# Fitting a nanobody to an Aminicenantes transcriptional repressor

A binder at this site faced a mixed surface: leucine, methionine and phenylalanine side chains lay beside charged residues and exposed loop backbone. The chemical problem was to cover the nonpolar groups without leaving polar ones cut off from both water and a partner. The target was a transcriptional repressor, or possibly one domain of it, from unclassified Candidatus Aminicenantes.

Target sequence: MPKEVILNLLSRTSKHMSAKEIHATLYRMHPRIGLTTISRTLDLLYRMGLIYKLDIVDGHTRYEFRSGEKKEHHHLICPEC

Starting nanobody (VHH): QVQLQESGGGLVQAGGSLRLSCTYSGQTSSSMVVGWFRQAPGKERETVATIIIGSGGPQYADAVKGRFTISRDNAKDTVYLEMNSLKPEDTAVYYCASVDLRDDHDAWTNWGQGTQVTVSS

Co-folded model of the target and the binder:
Amino acid sequence: MPKEVILNLLSRTSKHMSAKEIHATLYRMHPRIGLTTISRTLDLLYRMGLIYKLDIVDGHTRYEFRSGEKKEHHHLICPEC
Amino acid sequence: QVQLQESGGGLVQAGGSLRLSCTYSGQTSSSMVVGWFRQAPGKERETVATIIIGSGGPQYADAVKGRFTISRDNAKDTVYLEMNSLKPEDTAVYYCASVDLRDDHDAWTNWGQGTQVTVSS
Repeated sequence: MPKEVILNLLSRTSKHMSAKEIHATLYRMHPRIGLTTISRTLDLLYRMGLIYKLDIVDGHTRYEFRSGEKKEHHHLICPEC
Repeated sequence: QVQLQESGGGLVQAGGSLRLSCTYSGQTSSSMVVGWFRQAPGKERETVATIIIGSGGPQYADAVKGRFTISRDNAKDTVYLEMNSLKPEDTAVYYCASVDLRDDHDAWTNWGQGTQVTVSS
């Protein structure tokens, strides 16, 4: 269940999320999934090849789901957006 | 509990295309993930692409992004890997595998027997 919940969250966002951010985002619907469980589940999903790890900016490991389509929000599609 | 069988491998020239099929049977669910993996001689098996059978999008290894497409046809209990712009370094045995995200397993639990893909220059 934690694997499914976390993977579904990451698949619906282009945001790079830390374990703490995932925990905060899931707290309302899944208050029983603790930070330690989220951290272990993220490591498992990474080792299984289902998500990516990023080392960035604020010193926290961040995670993302990467699609085959590049999510570059180029101005080429809509220059007036 | 879930059986997987790959098909569609073969010999193809560089720049060519090939579509692999992974047909699954047994006790499946919307939380099942099917993945394609490959293993070249002398190398470790690596993830190529994954897809959740119910919802969620596909995921790809960097080496195949833009060239390979994973898709599913739930009516036929089949996951496809469409491979385009093939390169000799794509030569490998390709496997499909599955895991149910609700299971308390820390590895892919069901594996097919593999299908050979050979890309000649």

All structures and binding effects here were computed, and would need experiments to confirm them. Numbering is sequential along each chain, with no antibody scheme applied.

At the start, the binder's CDR2 loop rested Thr50, Ile52 and Gln59 against target Leu7, Leu50 and Phe65. In CDR3, Leu101 lay on the target helix bearing Lys3, Glu4 and Leu7, while Trp108 covered target Met48 and Leu50. Each variant was built on and compared with the best design so far, called the template.

## G57I

The predicted effect of G57I on binding was favorable. In CDR2, Gly57 had only grazed target Phe65, whereas isoleucine packed against target Ser11, Arg12 and Phe65. Binder Tyr60 also gained a backbone hydrogen bond with target Arg66. The branched side chain probably covered surface that glycine had left open. This variant became the template.

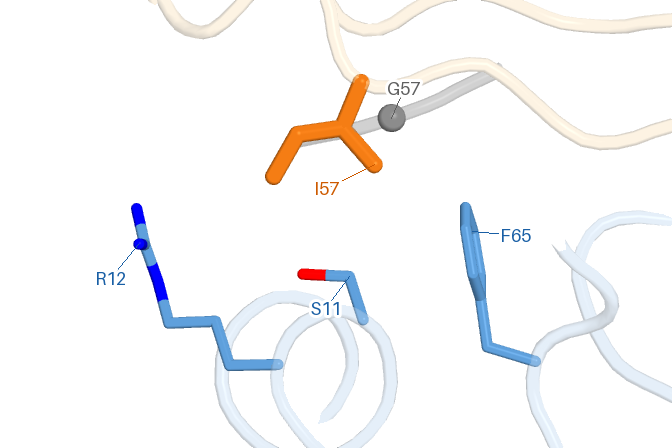
G57I beside target Ser11, Arg12 and Phe65, with the old residue gray, the new side chain orange and target residues blue. Dashes in these pictures mark polar contacts in a single prediction; the text counts only contacts that most of the models share.

## V33L, P58T and A107T

Introduced together, V33L, P58T and A107T severely compromised predicted affinity. The original residues, one in each CDR, had made only glancing contacts: Val33 with target Leu50, Pro58 with target Phe65 through Ser67, and Ala107 with target Met48. No reliable pose emerged, so no single replacement could be blamed.

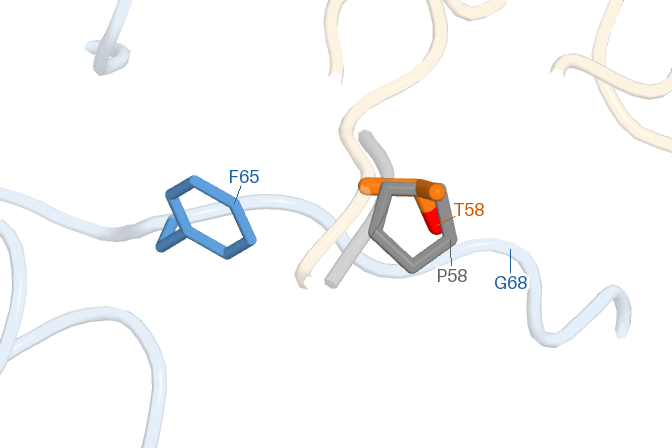
P58T near target Phe65 and Gly68, with the variant laid onto the template's pose.

## I52L, I57V and P58F

In this binder, I52L, I57V and P58F reduced modelled binding. Within CDR2, Leu52 still met target Leu7, and Phe58 gained packing on target Gly68 and Glu69 and a backbone bond to the former. However, the shorter Val57 lost target Ser11 and Arg12, and binder Tyr60 lost its bond to target Arg66. Those losses may have outweighed the gains.

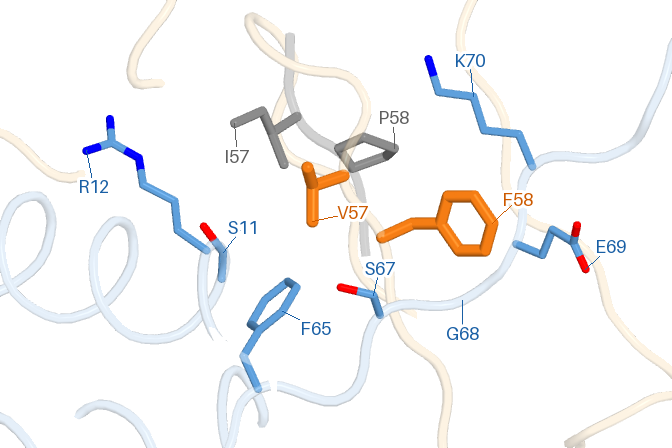
P58F and I57V with target Ser11, Arg12, Phe65, Gly68 and Glu69.

## H105W

The computed effect of H105W was essentially null. In CDR3, His105 had bonded through its backbone to target Lys3; tryptophan instead leaned on target Lys3, Leu44 and Met48. Binder Val99 and Asp106 lost their contacts with target Met48 and Leu44, suggesting that the ring merely took over surface already covered.

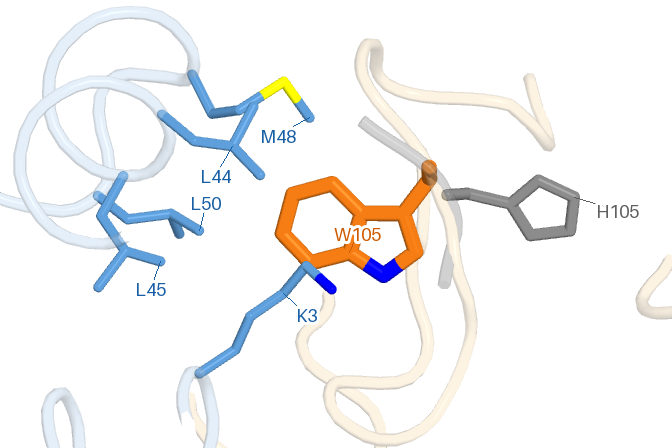
H105W among target Lys3, Leu44, Leu45, Met48 and Leu50.

## L101F

With L101F, predicted affinity was conserved. Leu101 had touched target Glu4 and Leu7, and the ring added target Lys3, Leu45, Met48 and Leu50. Around target Lys3, backbone bonds from binder Asp103 and His105 gave way to salt bridges from Asp104 and Asp106. The exchange apparently balanced out, and the template kept leucine.

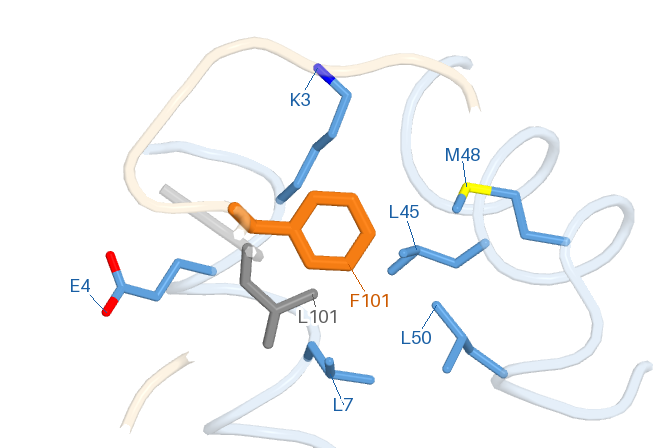
L101F with target Lys3, Glu4, Leu7, Leu45, Met48 and Leu50, the old binder laid onto the new pose.

## L101E

L101E sharply reduced predicted binding, leaving no dependable pose. A carboxylate in leucine's place would face nonpolar target Leu7 and negatively charged target Glu4, so the cost of shedding water and charge repulsion were both plausible causes.

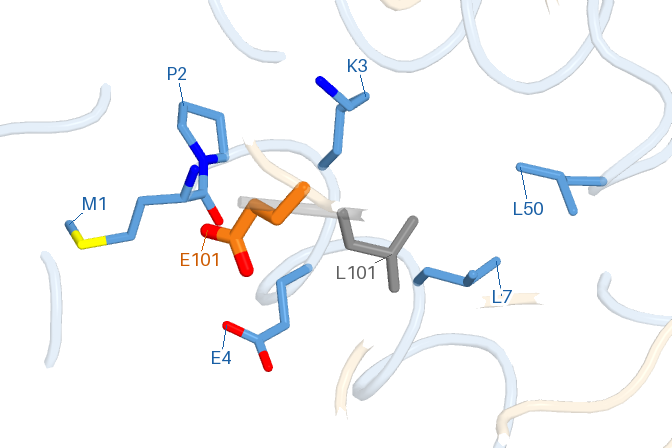
L101E near target Lys3, Glu4, Leu7 and Leu50, with the variant laid onto the template's pose.

## V33I, L101F and D106L

The modelled effect of V33I, L101F and D106L was strongly unfavorable. The old residues had touched target Leu50, Glu4, Leu7 and Leu44, but the variant could not be placed with confidence. Since L101F alone had been tolerated on this template, suspicion fell on the other replacements or on the combination.

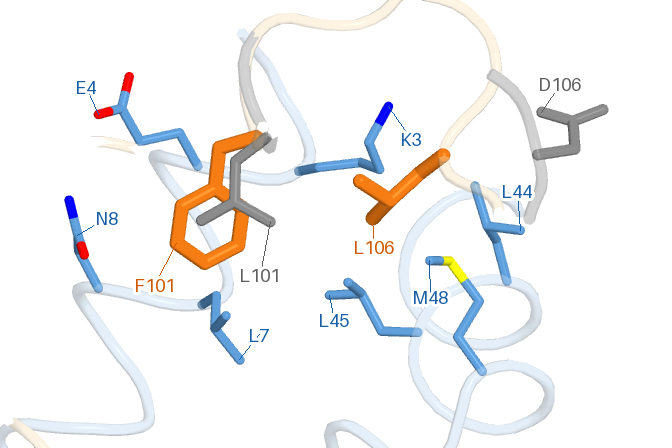
L101F and D106L near target Lys3, Glu4, Leu7, Leu44 and Met48, with the variant laid onto the template's pose.

## D103E

Introduced into CDR3, D103E left expected affinity about the same. Both residues bonded to target Lys3 through the binder's backbone, which probably made side-chain length unimportant.

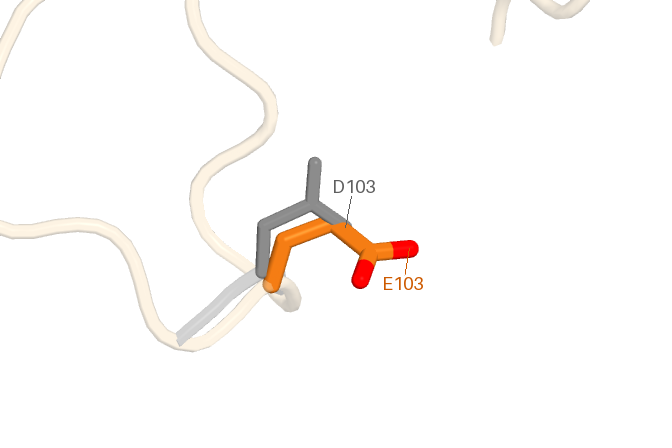
D103E, with no target residue close enough to be drawn.

## T28I, H105S and A107G

Together, T28I, H105S and A107G boosted predicted binding. Position 28 in CDR1 had no consistent target contact before or after. Ser105 preserved the backbone bond to target Lys3, and Gly107 brushed target Leu44 as well as Met48. Binder Gln59 gained a bond to the backbone of target Leu50, while binder Tyr60 lost its bond to target Arg66 and binder Asp106 its packing on target Leu44.

These contacts did not readily explain the gain, though smaller residues may have let CDR3 settle more easily. All three replacements entered the template.

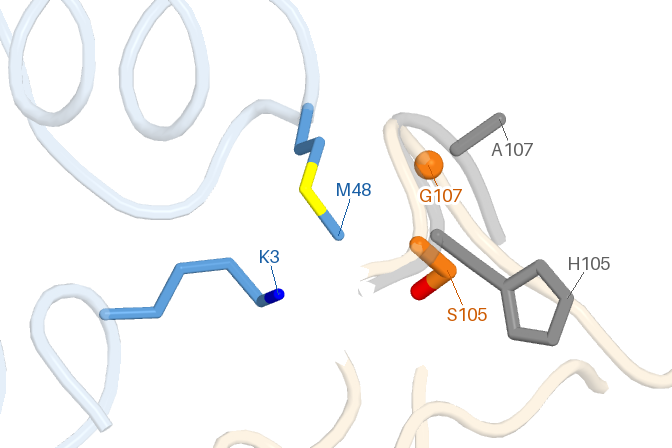
H105S and A107G beside target Lys3 and Met48.

## I52T, Q59F and G107V

The predicted effect of I52T, Q59F and G107V was markedly unfavorable. Binder positions 52 and 107 remained in only faint contact. Phe59 spread across target Gly49 through Tyr52 and Phe65, but could not supply glutamine's hydrogen bonds to the backbone of target Gly49 and Leu50. Binder Ser31 also lost its bond to target Glu4. Unpartnered polar groups may have been costly, though either of the other replacements could also have been responsible.

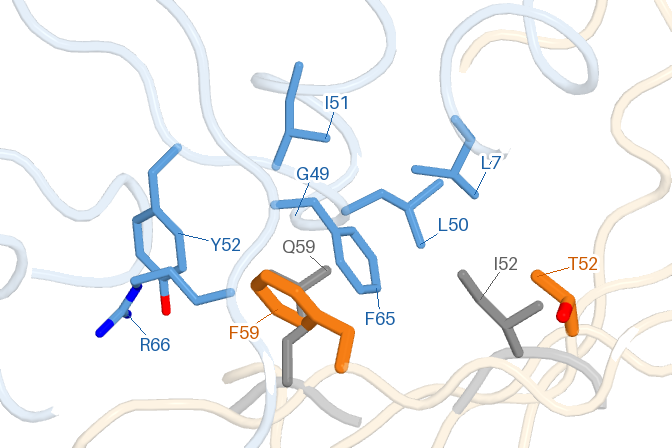
Q59F and I52T with target Leu7, Gly49, Leu50, Tyr52 and Phe65.

## I52F

Introduced into the binder, I52F improved computed affinity. Isoleucine had scarcely reached target Leu7, whereas phenylalanine packed against target Leu7, Phe65 and Leu76, plausibly joining them into one nonpolar cluster. Binder Ile57 also reached target Leu76, and binder Pro58 made a backbone bond with target Gly68. Some contacts went, including a salt bridge from binder Asp62 to target Arg66. Phe52 was carried forward.

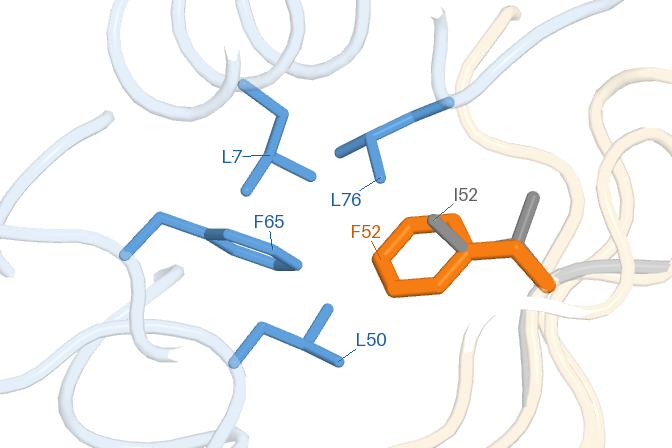
I52F among target Leu7, Leu50, Phe65 and Leu76, the old binder laid onto the new pose.

## R102K

R102K did not appreciably alter predicted binding. In CDR3, arginine had lain against target Met1 and formed a salt bridge with target Glu4; lysine retained only packing on the latter. The bridge apparently contributed little, as often happens where water competes for charges. Arginine stayed.

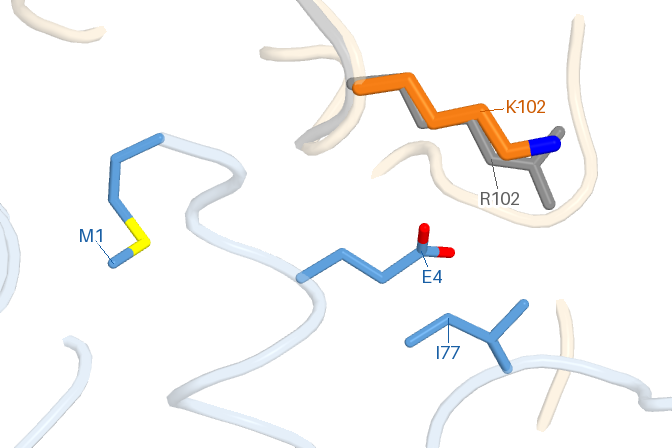
R102K near target Met1, Glu4 and Ile77.

## G107F

The computed effect of G107F was strongly unfavorable. Glycine had skimmed target Leu44 and Met48, and the large ring managed only a light touch on Met48. So small a change in contacts did not explain the penalty. The bulk may have disturbed CDR3 next to binder Trp108, a reading consistent with the earlier variants containing Thr107 or Val107.

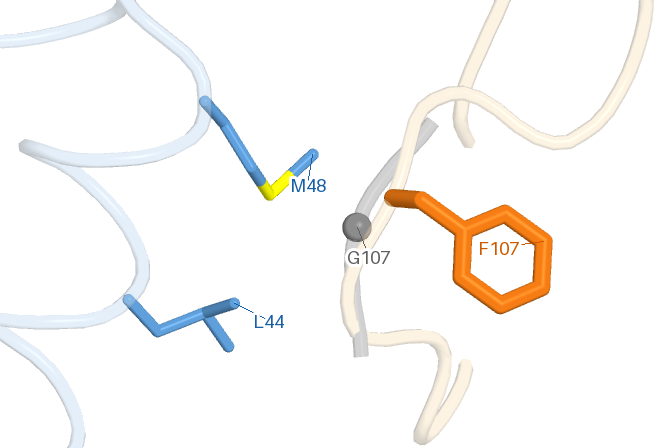
G107F beside target Leu44 and Met48.

## F52R

With F52R, modelled affinity was conserved. Arginine gave up target Phe65 and Leu76, but kept target Leu7 and hydrogen-bonded to target Asn8. Its long hydrocarbon stem and polar tip seemed to compensate for the ring, suggesting that reach mattered more than aromaticity. The template retained Phe52.

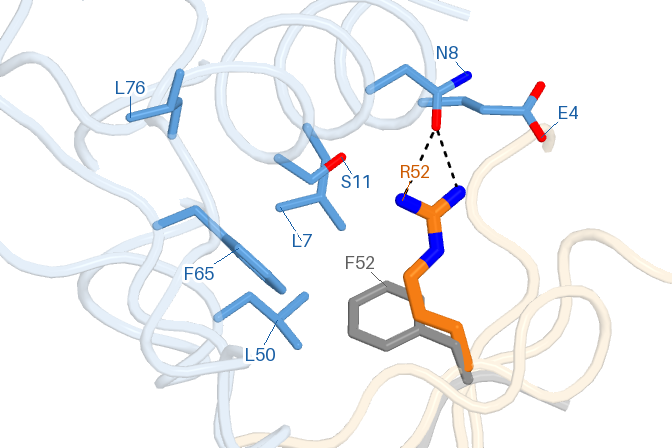
F52R with target Leu7, Asn8, Phe65 and Leu76.

## L101I

In this binder, L101I left predicted binding essentially unaltered. Isoleucine kept leucine's contacts with target Lys3, Glu4 and Leu7 and added target Ile77, while binder Ser31 lost its bond to target Glu4. Similar size and hydrophobicity probably made the isomers interchangeable, and leucine remained.

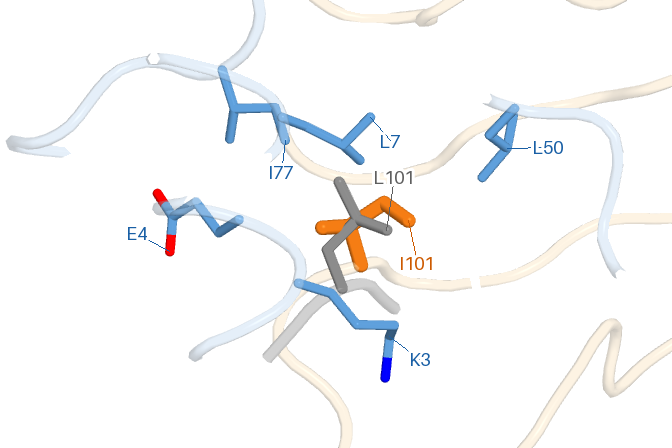
L101I among target Lys3, Glu4, Leu7, Leu50 and Ile77.

## S55A, V99M and L101F

The expected effect of S55A, V99M and L101F on binding was unfavorable. In CDR2, Ala55 still bonded to the backbone of target Leu76, now through its own backbone. Met99 extended beyond target Met48 to Lys3 and Leu50, and Phe101 exchanged target Lys3 for Leu76 and Ile77. Hydrogen bonds from binder Ser31 to target Glu4 and from binder Pro58 to target Gly68 disappeared, perhaps because the added bulk displaced neighboring loops.

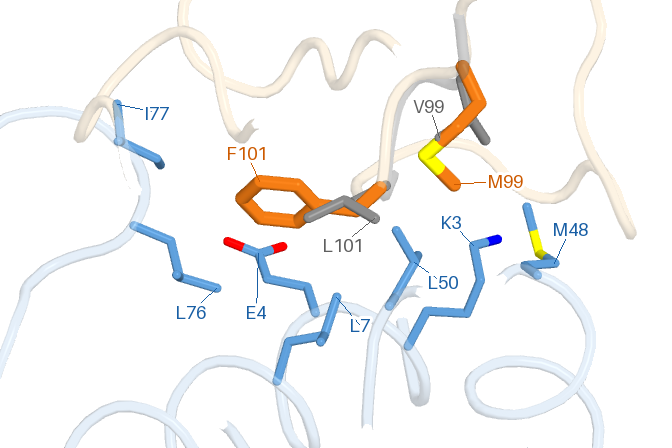
L101F and V99M with target Lys3, Leu7, Met48, Leu50, Leu76 and Ile77.

## L101F on the Phe52 template

Introduced alone into this template, L101F compromised predicted affinity. The ring gained target Leu45, Leu50 and Ile77 but left target Glu4, which also lost its bond from binder Ser31 and its packing with binder Arg102. The same replacement had been neutral earlier. With binder Phe52 now also against target Leu7, there may have been less room for another ring.

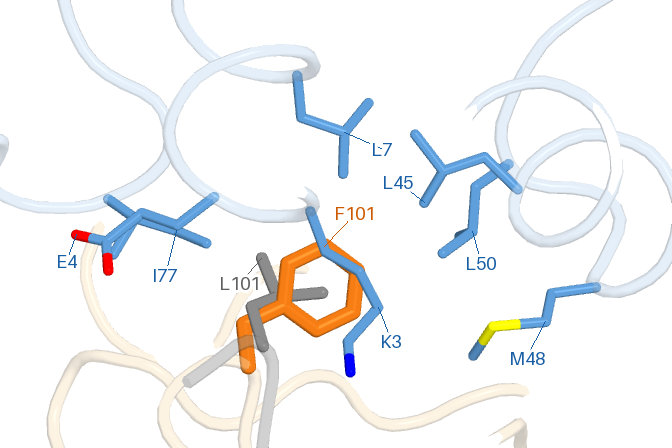
L101F among target Lys3, Glu4, Leu7, Leu45, Leu50 and Ile77.

## W108S

W108S greatly reduced modelled binding. Tryptophan had covered target Met48 and Leu50 while hydrogen-bonding to the Met48 backbone. Serine bonded to target Lys3 instead, and the pose shifted, separating binder Thr50 from target Leu50 and binder Ile57 from target Phe65. New contacts from binder Val33, Phe37 and Thr47 did not compensate, suggesting that the indole had anchored the binder's orientation.

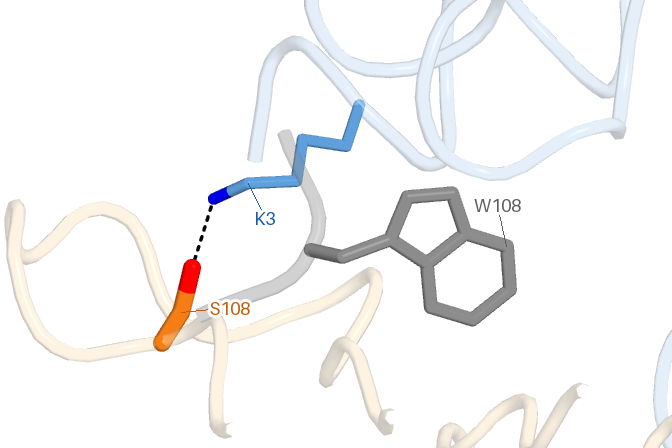
W108S near target Lys3, the old binder laid onto the new pose.

## The resulting design

The best design carried T28I, I52F, G57I, H105S and A107G. It was predicted to bind far better than the starting nanobody, with moderate confidence in the modelled interface.

Final sequence: QVQLQESGGGLVQAGGSLRLSCTYSGQISSSMVVGWFRQAPGKERETVATIFIGSGIPQYADAVKGRFTISRDNAKDTVYLEMNSLKPEDTAVYYCASVDLRDDSDGWTNWGQGTQVTVSS

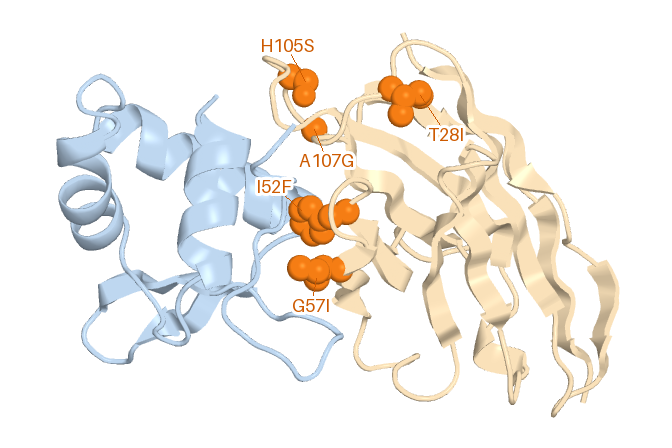
The whole final complex, with the target pale blue, the binder pale orange and side chains that differ from the start as orange spheres.

## What this target wants from a binder

The predictions favored nonpolar cover over target Leu7, Met48, Leu50, Phe65 and Leu76. In the binder's CDR2, that meant isoleucine at 57 and a far-reaching side chain at 52, where arginine served about as well as phenylalanine. In CDR3, it meant tryptophan at 108 and leucine or isoleucine at 101. Small residues at 105 and 107 were favored as part of a group with Ile28, while conservative replacements at 102 and 103 made little difference. The best model also retained hydrogen bonds from binder Gln59 and Trp108 to the target backbone.

The predictions disfavored a negative charge at binder position 101, a ring there in the Phe52 template, bulk at 107 and shrinking Trp108 to serine. Extra packing alone was an unreliable guide, since it often came at the expense of contacts elsewhere.